# A nanobody against a Geobacter NMD3 family protein

The starting design is a nanobody (VHH) that lies across a helix and a neighbouring strand of its target, an NMD3 family protein from Geobacter, possibly a single domain of it. All structures here are modeled, and every binding outcome is a prediction drawn from those models.

Target: MTPRGHRISMEEKGQRATRSTDVYHTEATSKQAARCSRCKAIYWNKRWYLDEEQFSVTSRGVIRHSIVCPACQRMLDNNPAGIATFRGDYLIQHEDEILNTIKNTEKKSRMKNPLSRIMEVVQEGNVLTISTSDDKLAQKIGRDVFKAHSGDLQYLWSHEHNFVRVLWSRQQ

Starting nanobody: QVQLVESGGGLVRTGGSLRLSCAASGSILRNSNFKWYRQAPGLQREWIATILNKKNIFYASSVEGRFTGSRENEETVYLYLNNLEPEDTAVYYCEVILFRTGESYWGQGTQVTVSS

Modelled complex:
């Protein structure tokens, strides 16, 4: 039971060393399409599609099932696959540019992988924290900010590779 | 000792629109950020949006394009709900996070009900 439902504290994801299950994958047990009841993404033939519009352009499958996609399940469980932390006075001085980079990175990633999403955004002073449903998205956000703004970029992986922390900082 | 009051909820038909308001008082809220959440019966609270300032607002993918946040001033934010669907039925909550302390305050919530 998680009465607060949020794991935002510094230690919140540090206990993930004991996580060993990959409960957020979609089983390939059906040849008919399924729609996520929460975000409307479509699963068919081992692929995810952003919505029914994208699905109907590229597929003749029939939507017969309703599921909760892995990304929505992570959101319901408040259990991110990645956390990207951006820190420093440079962040505040260039906030609009950095936040736009983050937004654009998510949009591009979501077009290629509909399960690639920001789960939460928190800012406390000169620290911005982005939680993601996909570990690759957290890494790409960090990389895109680093490419545009330099600074210091570091990745920290969990023991079991189910979770990544991305740390970016720049003071000036 | 911050008080938050959400308002603007109600009953609306599918395809309809509502404007939710969140007004905070009782402390200096300069540079504080506001977040919107919702909670449908039997589900955990779901993050909807974070409003950092007038220009920088992040949305959950499930509502992007339909919901629009805005910041009136340091004490008041809005959430415009458009093209509402029955799945949007929930109690909507506002949270403010104070810039300096990181303290979090929540409102009591406002009910949104979308009928077919």
């Amino acid at each position: 039971m998680t009465p607060r439902g949020h794991r935002i504290s510094m230690e919140e994801k540090g206990q993930r060393a004991t996580r060993s299950t990959d409960v957020y994958h979609t089983e390939a047990t059906s040849k008919q399409a399924a729609r996520c009841s929460r975000c409307k993404a479509i699963y068919w033939n081992k692929r995810w599609y952003l919505d029914e519009e994208q699905f109907s352009v590229t597929s003749r499958g029939v939507i017969r099932h309703s599921i909760v996609c892995p990304a929505c399940q992570r959101m319901l469980d408040n259990n991110p696959a990645g956390i990207a932390t951006f820190r420093g006075d440079y962040l505040i001085q260039h906030e609009d540019e950095i936040l736009n980079t983050i937004k654009n990175t998510e949009k591009k990633s979501r077009m290629k992988n509909p399960l690639s999403r920001i789960m939460e955004v928190v800012q406390e002073g000169n620290v911005l924290t982005i939680s993601t449903s996909d570990d690759k998205l957290a890494q790409k956000i960090g990389r895109d900010v680093f490419k545009a703004h330099s600074g210091d970029l570091q990745y920290l992986w969990s023991h079991e590779h189910n979770f990544v922390r991305v740390l970016w900082s720049r003071q000036q | 000792q911050v008080q938050l009051v959400e308002s603007g909820g109600g009953l609306v038909r599918t395809g309809g629109s509502l404007r939710l308001s969140c007004a905070a008082s009782g402390s200096i809220l300069r540079n504080s950020n506001f977040k919107w959440y919702r909670q449908a019966p039997g589900l955990q609270r779901e993050w909807i949006a974070t409003i950092l300032n007038k220009k920088n607002i992040f949305y959950a993918s499930s509502v992007e394009g339909r919901f629009t946040g805005s910041r009136e001033n340091e004490e008041t934010v809005y959430l415009y709900l458009n093209n509402l669907e029955p799945e949007d039925t929930a109690v909507y909550y506002c949270e403010v996070i104070l810039f300096r302390t990181g303290e979090s305050y929540w409102g009591q919530g406002t009910q949104v009900t979308v009928s077919s």

Numbering runs sequentially along each chain, without an antibody scheme. The binder's CDR2 rests on the helix around target Leu99. Along the strand, binder Asn33 and Thr50 hydrogen-bond to the backbone, Trp47 packs against target residues 118 to 121, and Lys35 and Tyr37 engage target Glu120. In CDR3, binder Phe99 touches target Gly125.

Each round substitutes binder residues in the baseline, the best design so far.

## CDR2 and the helix

Q: What does p.Asn56Phe do in CDR2?

A: It is expected to help greatly, and becomes the baseline. Asn56 hydrogen-bonds to target Asp96 and touches Leu99. Phenylalanine gives up that bond but packs against target Asp96, Leu99 and Asn100. Covering more of the helix probably outweighs one polar contact. An unfavorable approach between binder Glu64 and target Glu106 also disappears.

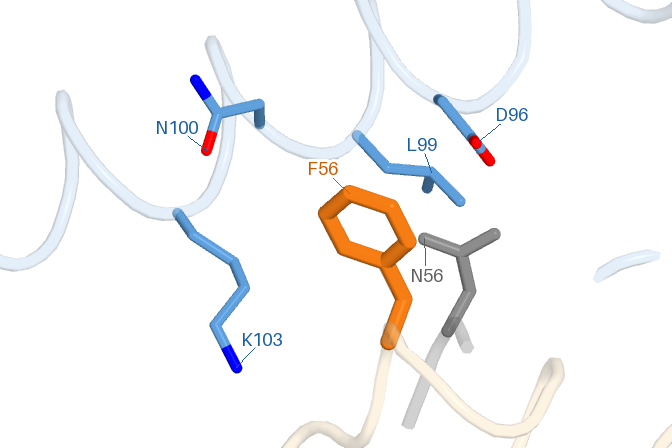
The p.Asn56Phe site beside target Asp96, Leu99, Asn100 and Lys103, with the old side chain gray, the new one orange and target residues blue. Throughout, dashed lines are the polar contacts of just the one model drawn; the text follows the consensus of the predictions, so the two can differ.

Q: How does p.Ile28Asp/p.Asn53Arg/p.Thr101Ser fare?

A: The trio is expected to help, and all three carry forward. Positions 28 in CDR1 and 101 in CDR3 make no lasting target contact before or after. In CDR2, Asn53 only grazes the helix, whereas the long, positive arginine forms a salt bridge with target Glu95. That is a plausible source of the gain, though this round does not isolate it.

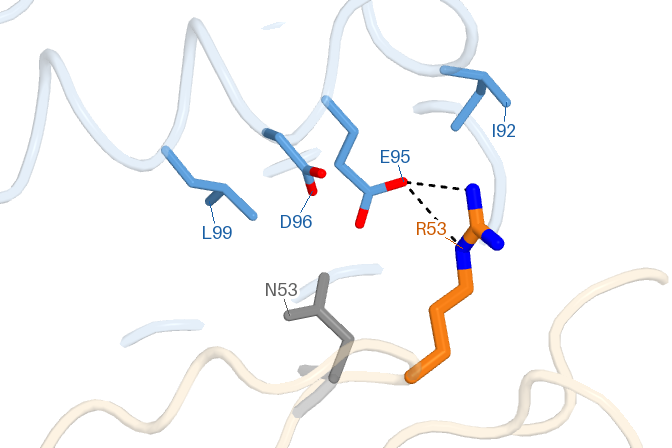
The p.Asn53Arg site with target Ile92, Glu95, Asp96 and Leu99.

Q: What follows from p.Phe58Gln, also in CDR2?

A: This should hurt badly, so the baseline stands. Phe58 spans helix and strand, packing against target Leu99, Ile102, Lys103, Ile118 and Val121. With glutamine the binder sits differently, and the new residue touches target Met75 and hydrogen-bonds to the Ile118 backbone. A polar amide seems a poor replacement for a ring in this largely hydrophobic patch.

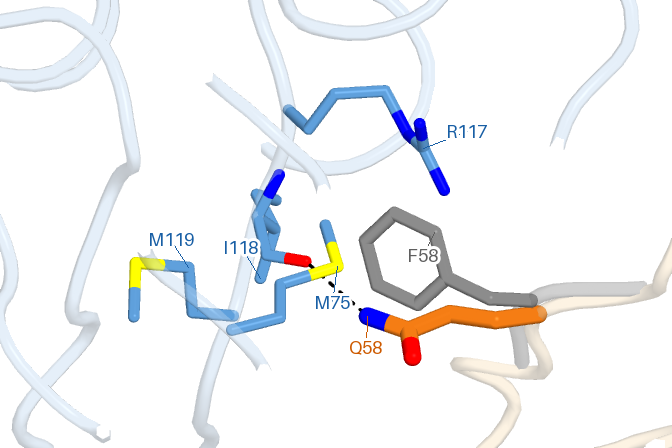
The p.Phe58Gln site with target Met75, Arg117, Ile118 and Met119, the old binder laid onto the new pose.

## Around the strand

Q: What happens with p.Asn33Asp in CDR1?

A: Expect it to hurt a great deal; it is dropped. Asn33 hydrogen-bonds to the backbone of target Gln123, and with aspartate the model finds no reliable placement for the binder. Aspartate is similar in size but cannot donate a hydrogen bond, and it brings negative charge toward an acidic strand. Either could matter.

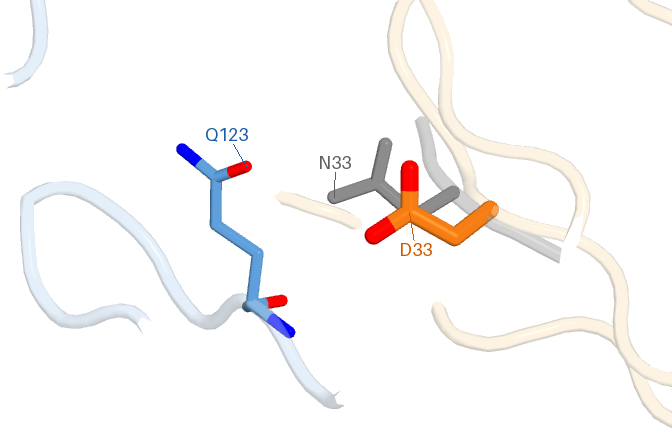
The p.Asn33Asp site beside target Gln123.

Q: And p.Leu52Ser/p.Ile57Leu/p.Ile97Tyr, spanning CDR2 and CDR3?

A: Together they are expected to hurt severely, and none is kept. In the baseline, Leu52 packs on target Leu99, the Ile57 backbone hydrogen-bonds to target Lys103, and Ile97 brushes target Gln123 and Glu124. The variant has no dependable pose, so we cannot tell which substitution is responsible.

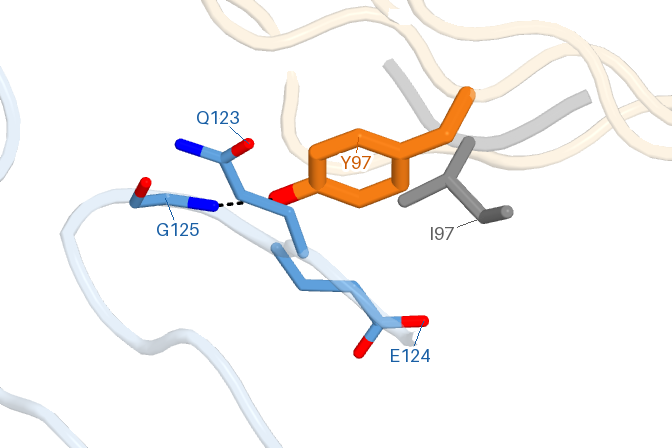
The p.Ile97Tyr site with target Gln123, Glu124 and Gly125.

Q: How does position 33 respond to p.Asn33Phe?

A: The change is expected to hurt considerably and is set aside. The ring packs against target Gln123 but cannot make asparagine's bond to the backbone. Binder Phe56 also loses contact with target Lys103. Packing apparently does not replace that hydrogen bond.

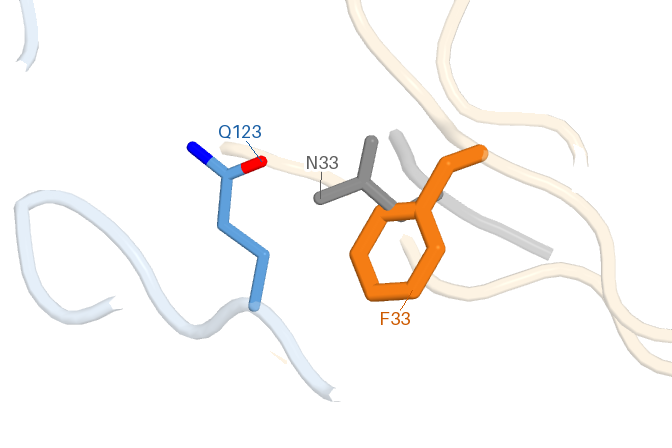
The p.Asn33Phe site next to target Gln123.

Q: What about p.Gly102Lys in CDR3?

A: Lysine is expected to help, and joins the baseline. Glycine scarcely reaches target Glu124, while lysine packs against it, and binder Trp47 picks up contact with target Ile118. A long, positive side chain plausibly suits this acidic neighbour, although no salt bridge appears.

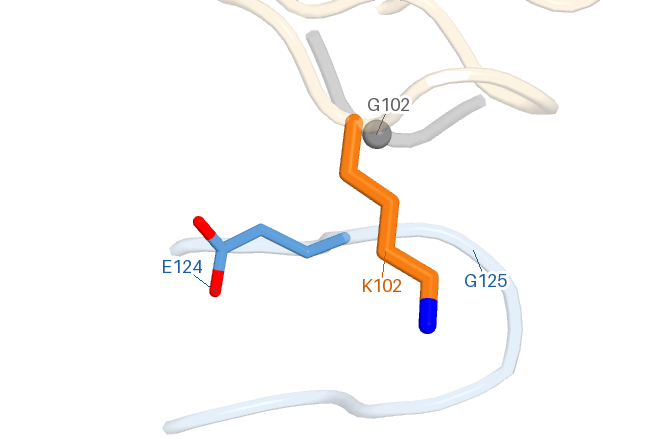
The p.Gly102Lys site with target Glu124 and Gly125.

Q: Where does p.Asn33Leu/p.Phe99Lys/p.Lys102Gly lead?

A: It is expected to hurt heavily, leaving the baseline unchanged. Position 33 loses its backbone bond, position 99 its packing on target Ile92 and Gly125, and position 102 its packing on target Glu124. All three new residues merely skim the surface. Binder Arg53 gains a salt bridge to target Asp96, but binder Trp47, Phe56 and Phe58 each shed a contact. The damage cannot be pinned on one substitution.

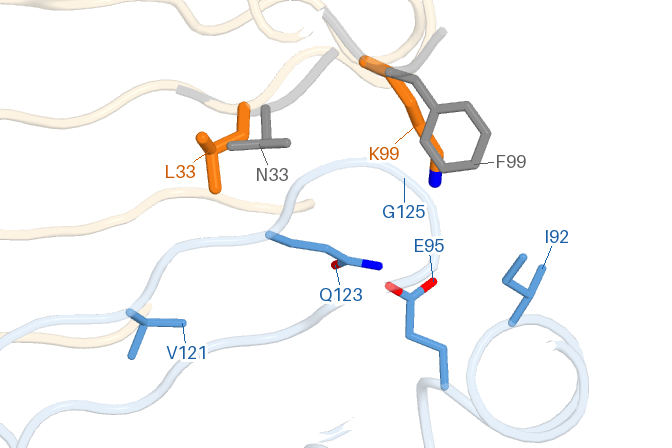
The p.Phe99Lys and p.Asn33Leu sites with target Ile92, Glu95, Val121, Gln123 and Gly125.

## The loops across helix and strand

Q: What comes of p.Thr50Asp/p.Arg53Tyr/p.Phe99Lys?

A: This set is expected to hurt and is not adopted. The binder takes a different pose. Position 50 trades its hold on target Val121 for a salt bridge with Arg117, and position 53 trades the bridge to target Glu95 for packing on Val121 and Gln123. Binder Lys99 leaves target Ile92 and Gly125, packing on Val122 and forming a salt bridge with Glu124. The new charge pairs apparently do not repay the loss of the old arrangement.

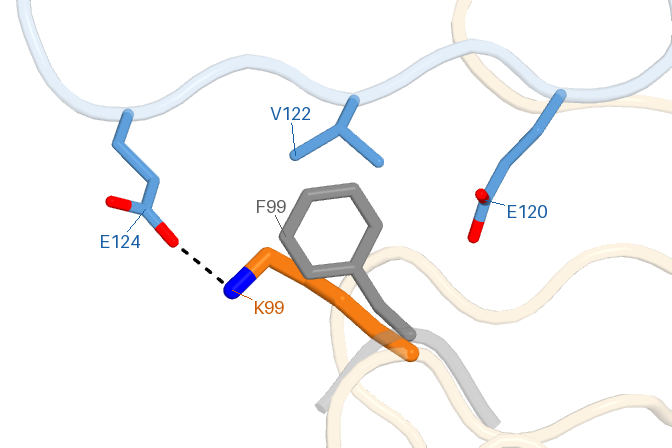
The p.Phe99Lys site with target Glu120, Val122 and Glu124, the old binder laid onto the new pose.

Q: How does the binder take p.Lys54Arg/p.Phe58Trp/p.Phe99Tyr?

A: These should hurt markedly, and are discarded. Position 54 remains marginal. Trp58 keeps target Lys103, Ile118 and Val121 but misses Leu99 and Ile102, while binder Tyr99 keeps target Gly125 but misses Ile92. The pose shifts, and framework contacts weaken, including the salt bridge from binder Glu85 to target Lys40. The larger aromatics may fit less well, though neither is tested alone.

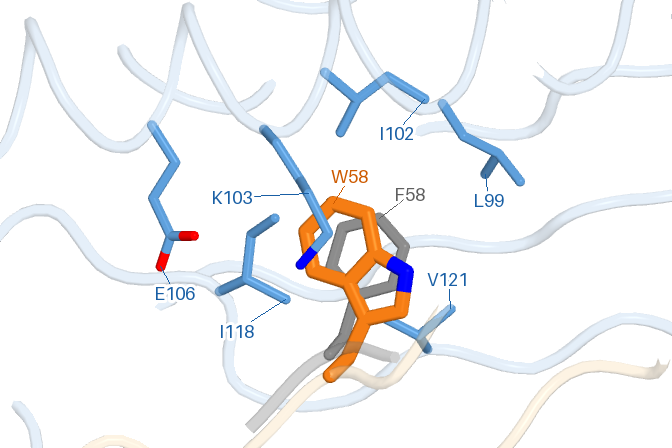
The p.Phe58Trp site with target Leu99, Ile102, Lys103, Glu106, Ile118 and Val121.

Q: What does p.Asn33Leu do by itself?

A: Alone, it is expected to hurt greatly, so asparagine stays. Leucine packs on target Val122 and Gln123, and binder Ser62 gains contact with target Cys39, but the backbone hydrogen bond is gone. Taken with aspartate and phenylalanine, this suggests the site wants a neutral amide that can bond to the strand.

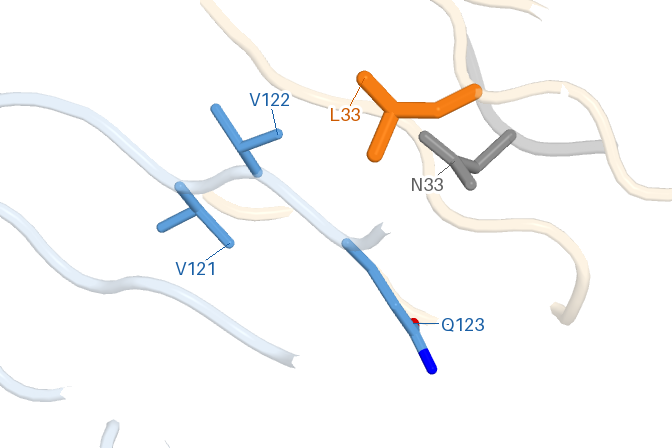
The p.Asn33Leu site with target Val121, Val122 and Gln123.

Q: What is the effect of p.Lys102Leu?

A: We expect it to hurt sharply, and lysine is retained. Where lysine packs on target Glu124, leucine finds no stable contact. The pose shifts, and binder Phe99 loses target Ile92. Simply having a side chain here seems insufficient; lysine's reach or charge probably matters.

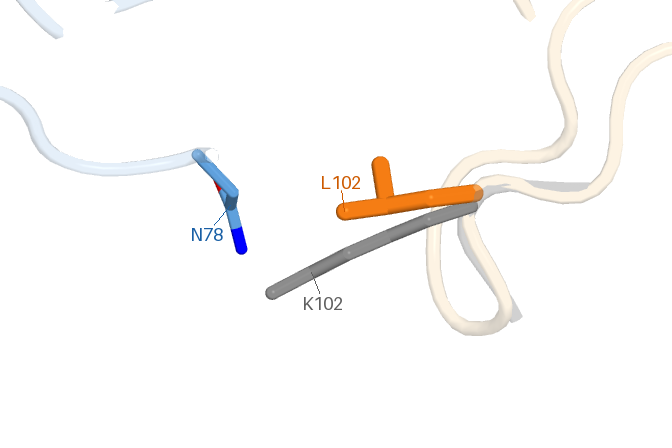
The p.Lys102Leu site with target Asn78, the old binder laid onto the new pose.

Q: And p.Arg53Tyr on its own?

A: Tyrosine is expected to hurt and is not kept. In a different pose, it replaces the salt bridge to target Glu95 with a hydrogen bond and packs on target Glu95, Leu99, Val121, Gln123 and Leu128. Broader contact at one residue need not improve the whole complex, and the charge pair may help set the binder's orientation.

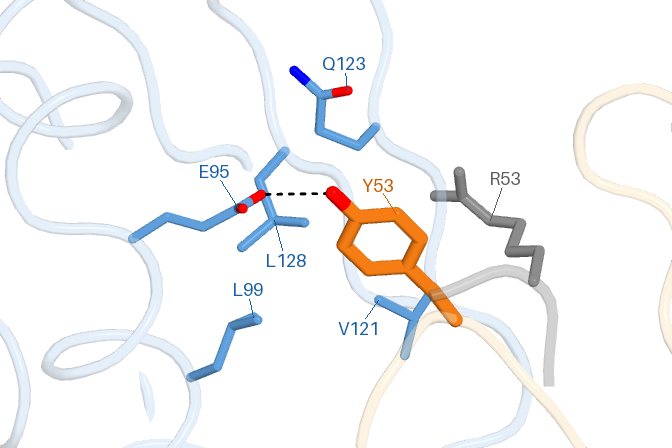
The p.Arg53Tyr site with target Glu95, Leu99, Val121, Gln123 and Leu128, the old binder laid onto the new pose.

Q: What does p.Phe99Asn bring to CDR3?

A: It is expected to hurt a lot, and the baseline holds. Phenylalanine packs against target Ile92 and Gly125, while asparagine only brushes Gly125. The smaller, polar side chain probably cannot cover that nonpolar spot.

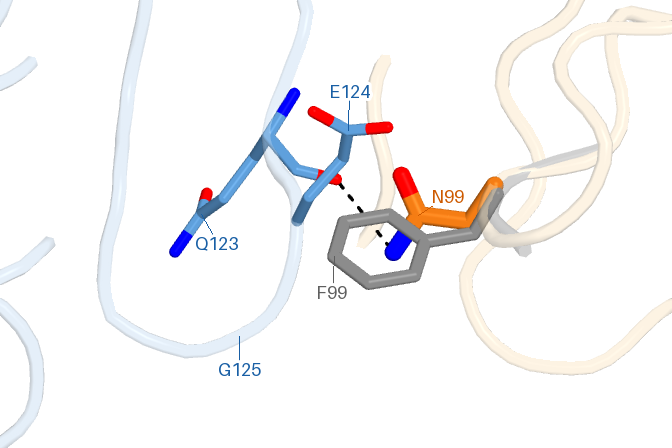
The p.Phe99Asn site with target Gln123, Glu124 and Gly125, the old binder laid onto the new pose.

Q: How does p.Arg53Leu compare?

A: This should hurt, so arginine remains. The salt bridge to target Glu95 disappears, and leucine packs on target Val121 in a different pose. As with tyrosine, losing the charge accompanies a repositioned binder, which supports an anchoring role for arginine.

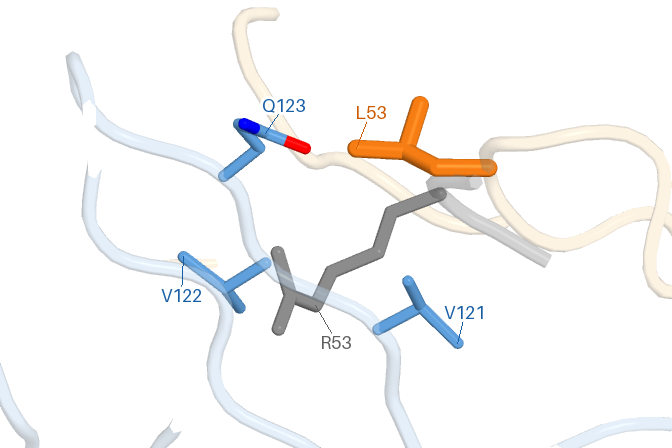
The p.Arg53Leu site with target Val121, Val122 and Gln123, the old binder laid onto the new pose.

Q: What results from p.Phe99Leu?

A: The substitution is expected to hurt strongly and is dropped. Leucine loses target Ile92 and Gly125 and only grazes Glu120 and Val122. As the pose shifts, binder Asn33 loses its backbone bond, and binder Lys35 and Trp47 lose packing on the strand. Hydrophobicity alone seems inadequate, so the ring's size and flat shape likely count.

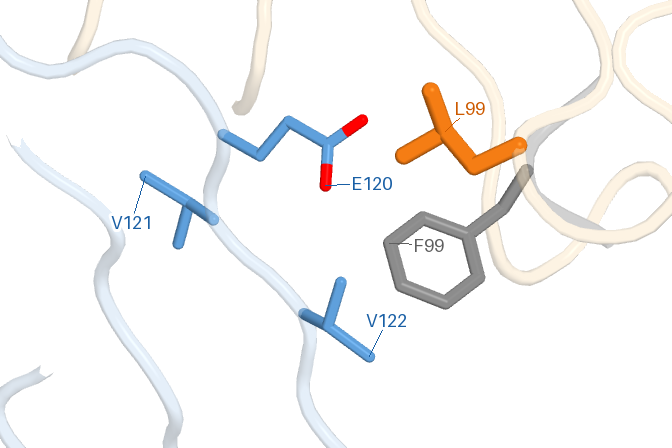
The p.Phe99Leu site with target Glu120, Val121 and Val122, the old binder laid onto the new pose.

Q: What of p.Arg53Val/p.Lys54Gln/p.Phe58Trp in CDR2?

A: The combination is expected to hurt severely and is not carried forward. It removes the arginine that pairs with target Glu95, alters the marginal position 54, and enlarges the ring between helix and strand. No trustworthy pose emerges, so there are no new contacts to explain the result.

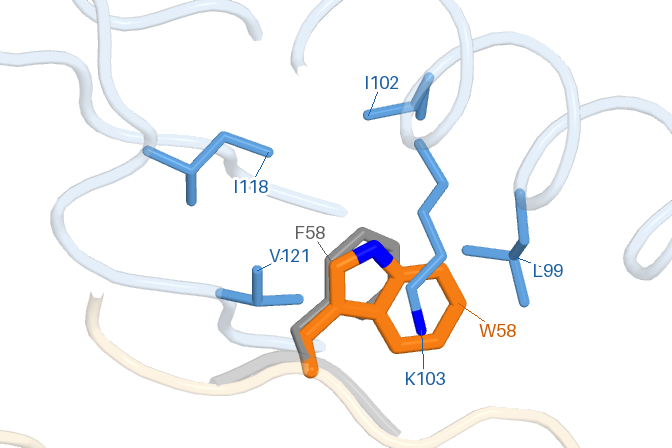
The p.Phe58Trp site with target Leu99, Ile102, Lys103, Ile118 and Val121, the variant laid onto the earlier design's pose.

## The whole interface

The best design carries p.Ile28Asp/p.Asn53Arg/p.Asn56Phe/p.Thr101Ser/p.Gly102Lys. It is predicted to bind far better than the start, with a confidently modeled interface.

Final nanobody: QVQLVESGGGLVRTGGSLRLSCAASGSDLRNSNFKWYRQAPGLQREWIATILRKKFIFYASSVEGRFTGSRENEETVYLYLNNLEPEDTAVYYCEVILFRSKESYWGQGTQVTVSS

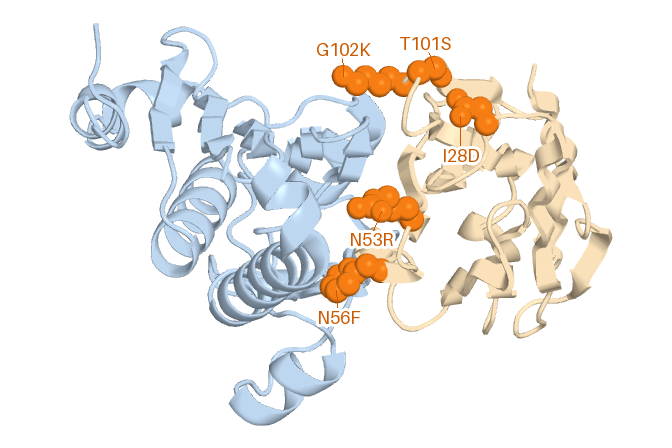
The whole final complex, target pale blue and binder pale orange, with side chains that differ from the start as orange spheres.

The predictions favor phenylalanine at three binder positions: 56 against the helix, 58 between helix and strand, and 99 against target Ile92 and Gly125. They favor a neutral amide at 33 to bond with the target Gln123 backbone, and long, positive side chains at 53 and 102, facing target Glu95 and Glu124. Binder Lys35, Tyr37, Trp47 and Thr50 also hold the strand in the best design, though none is tested alone.

The models argue against acidic or hydrophobic residues at 33, uncharged replacements at 53, leucine at 102, glutamine at 58, and smaller side chains at 99. Larger rings at 58 and 99 also look unpromising, though that evidence comes only from combinations. Above all, they disfavor new contacts gained at the cost of the pose that engages helix and strand together.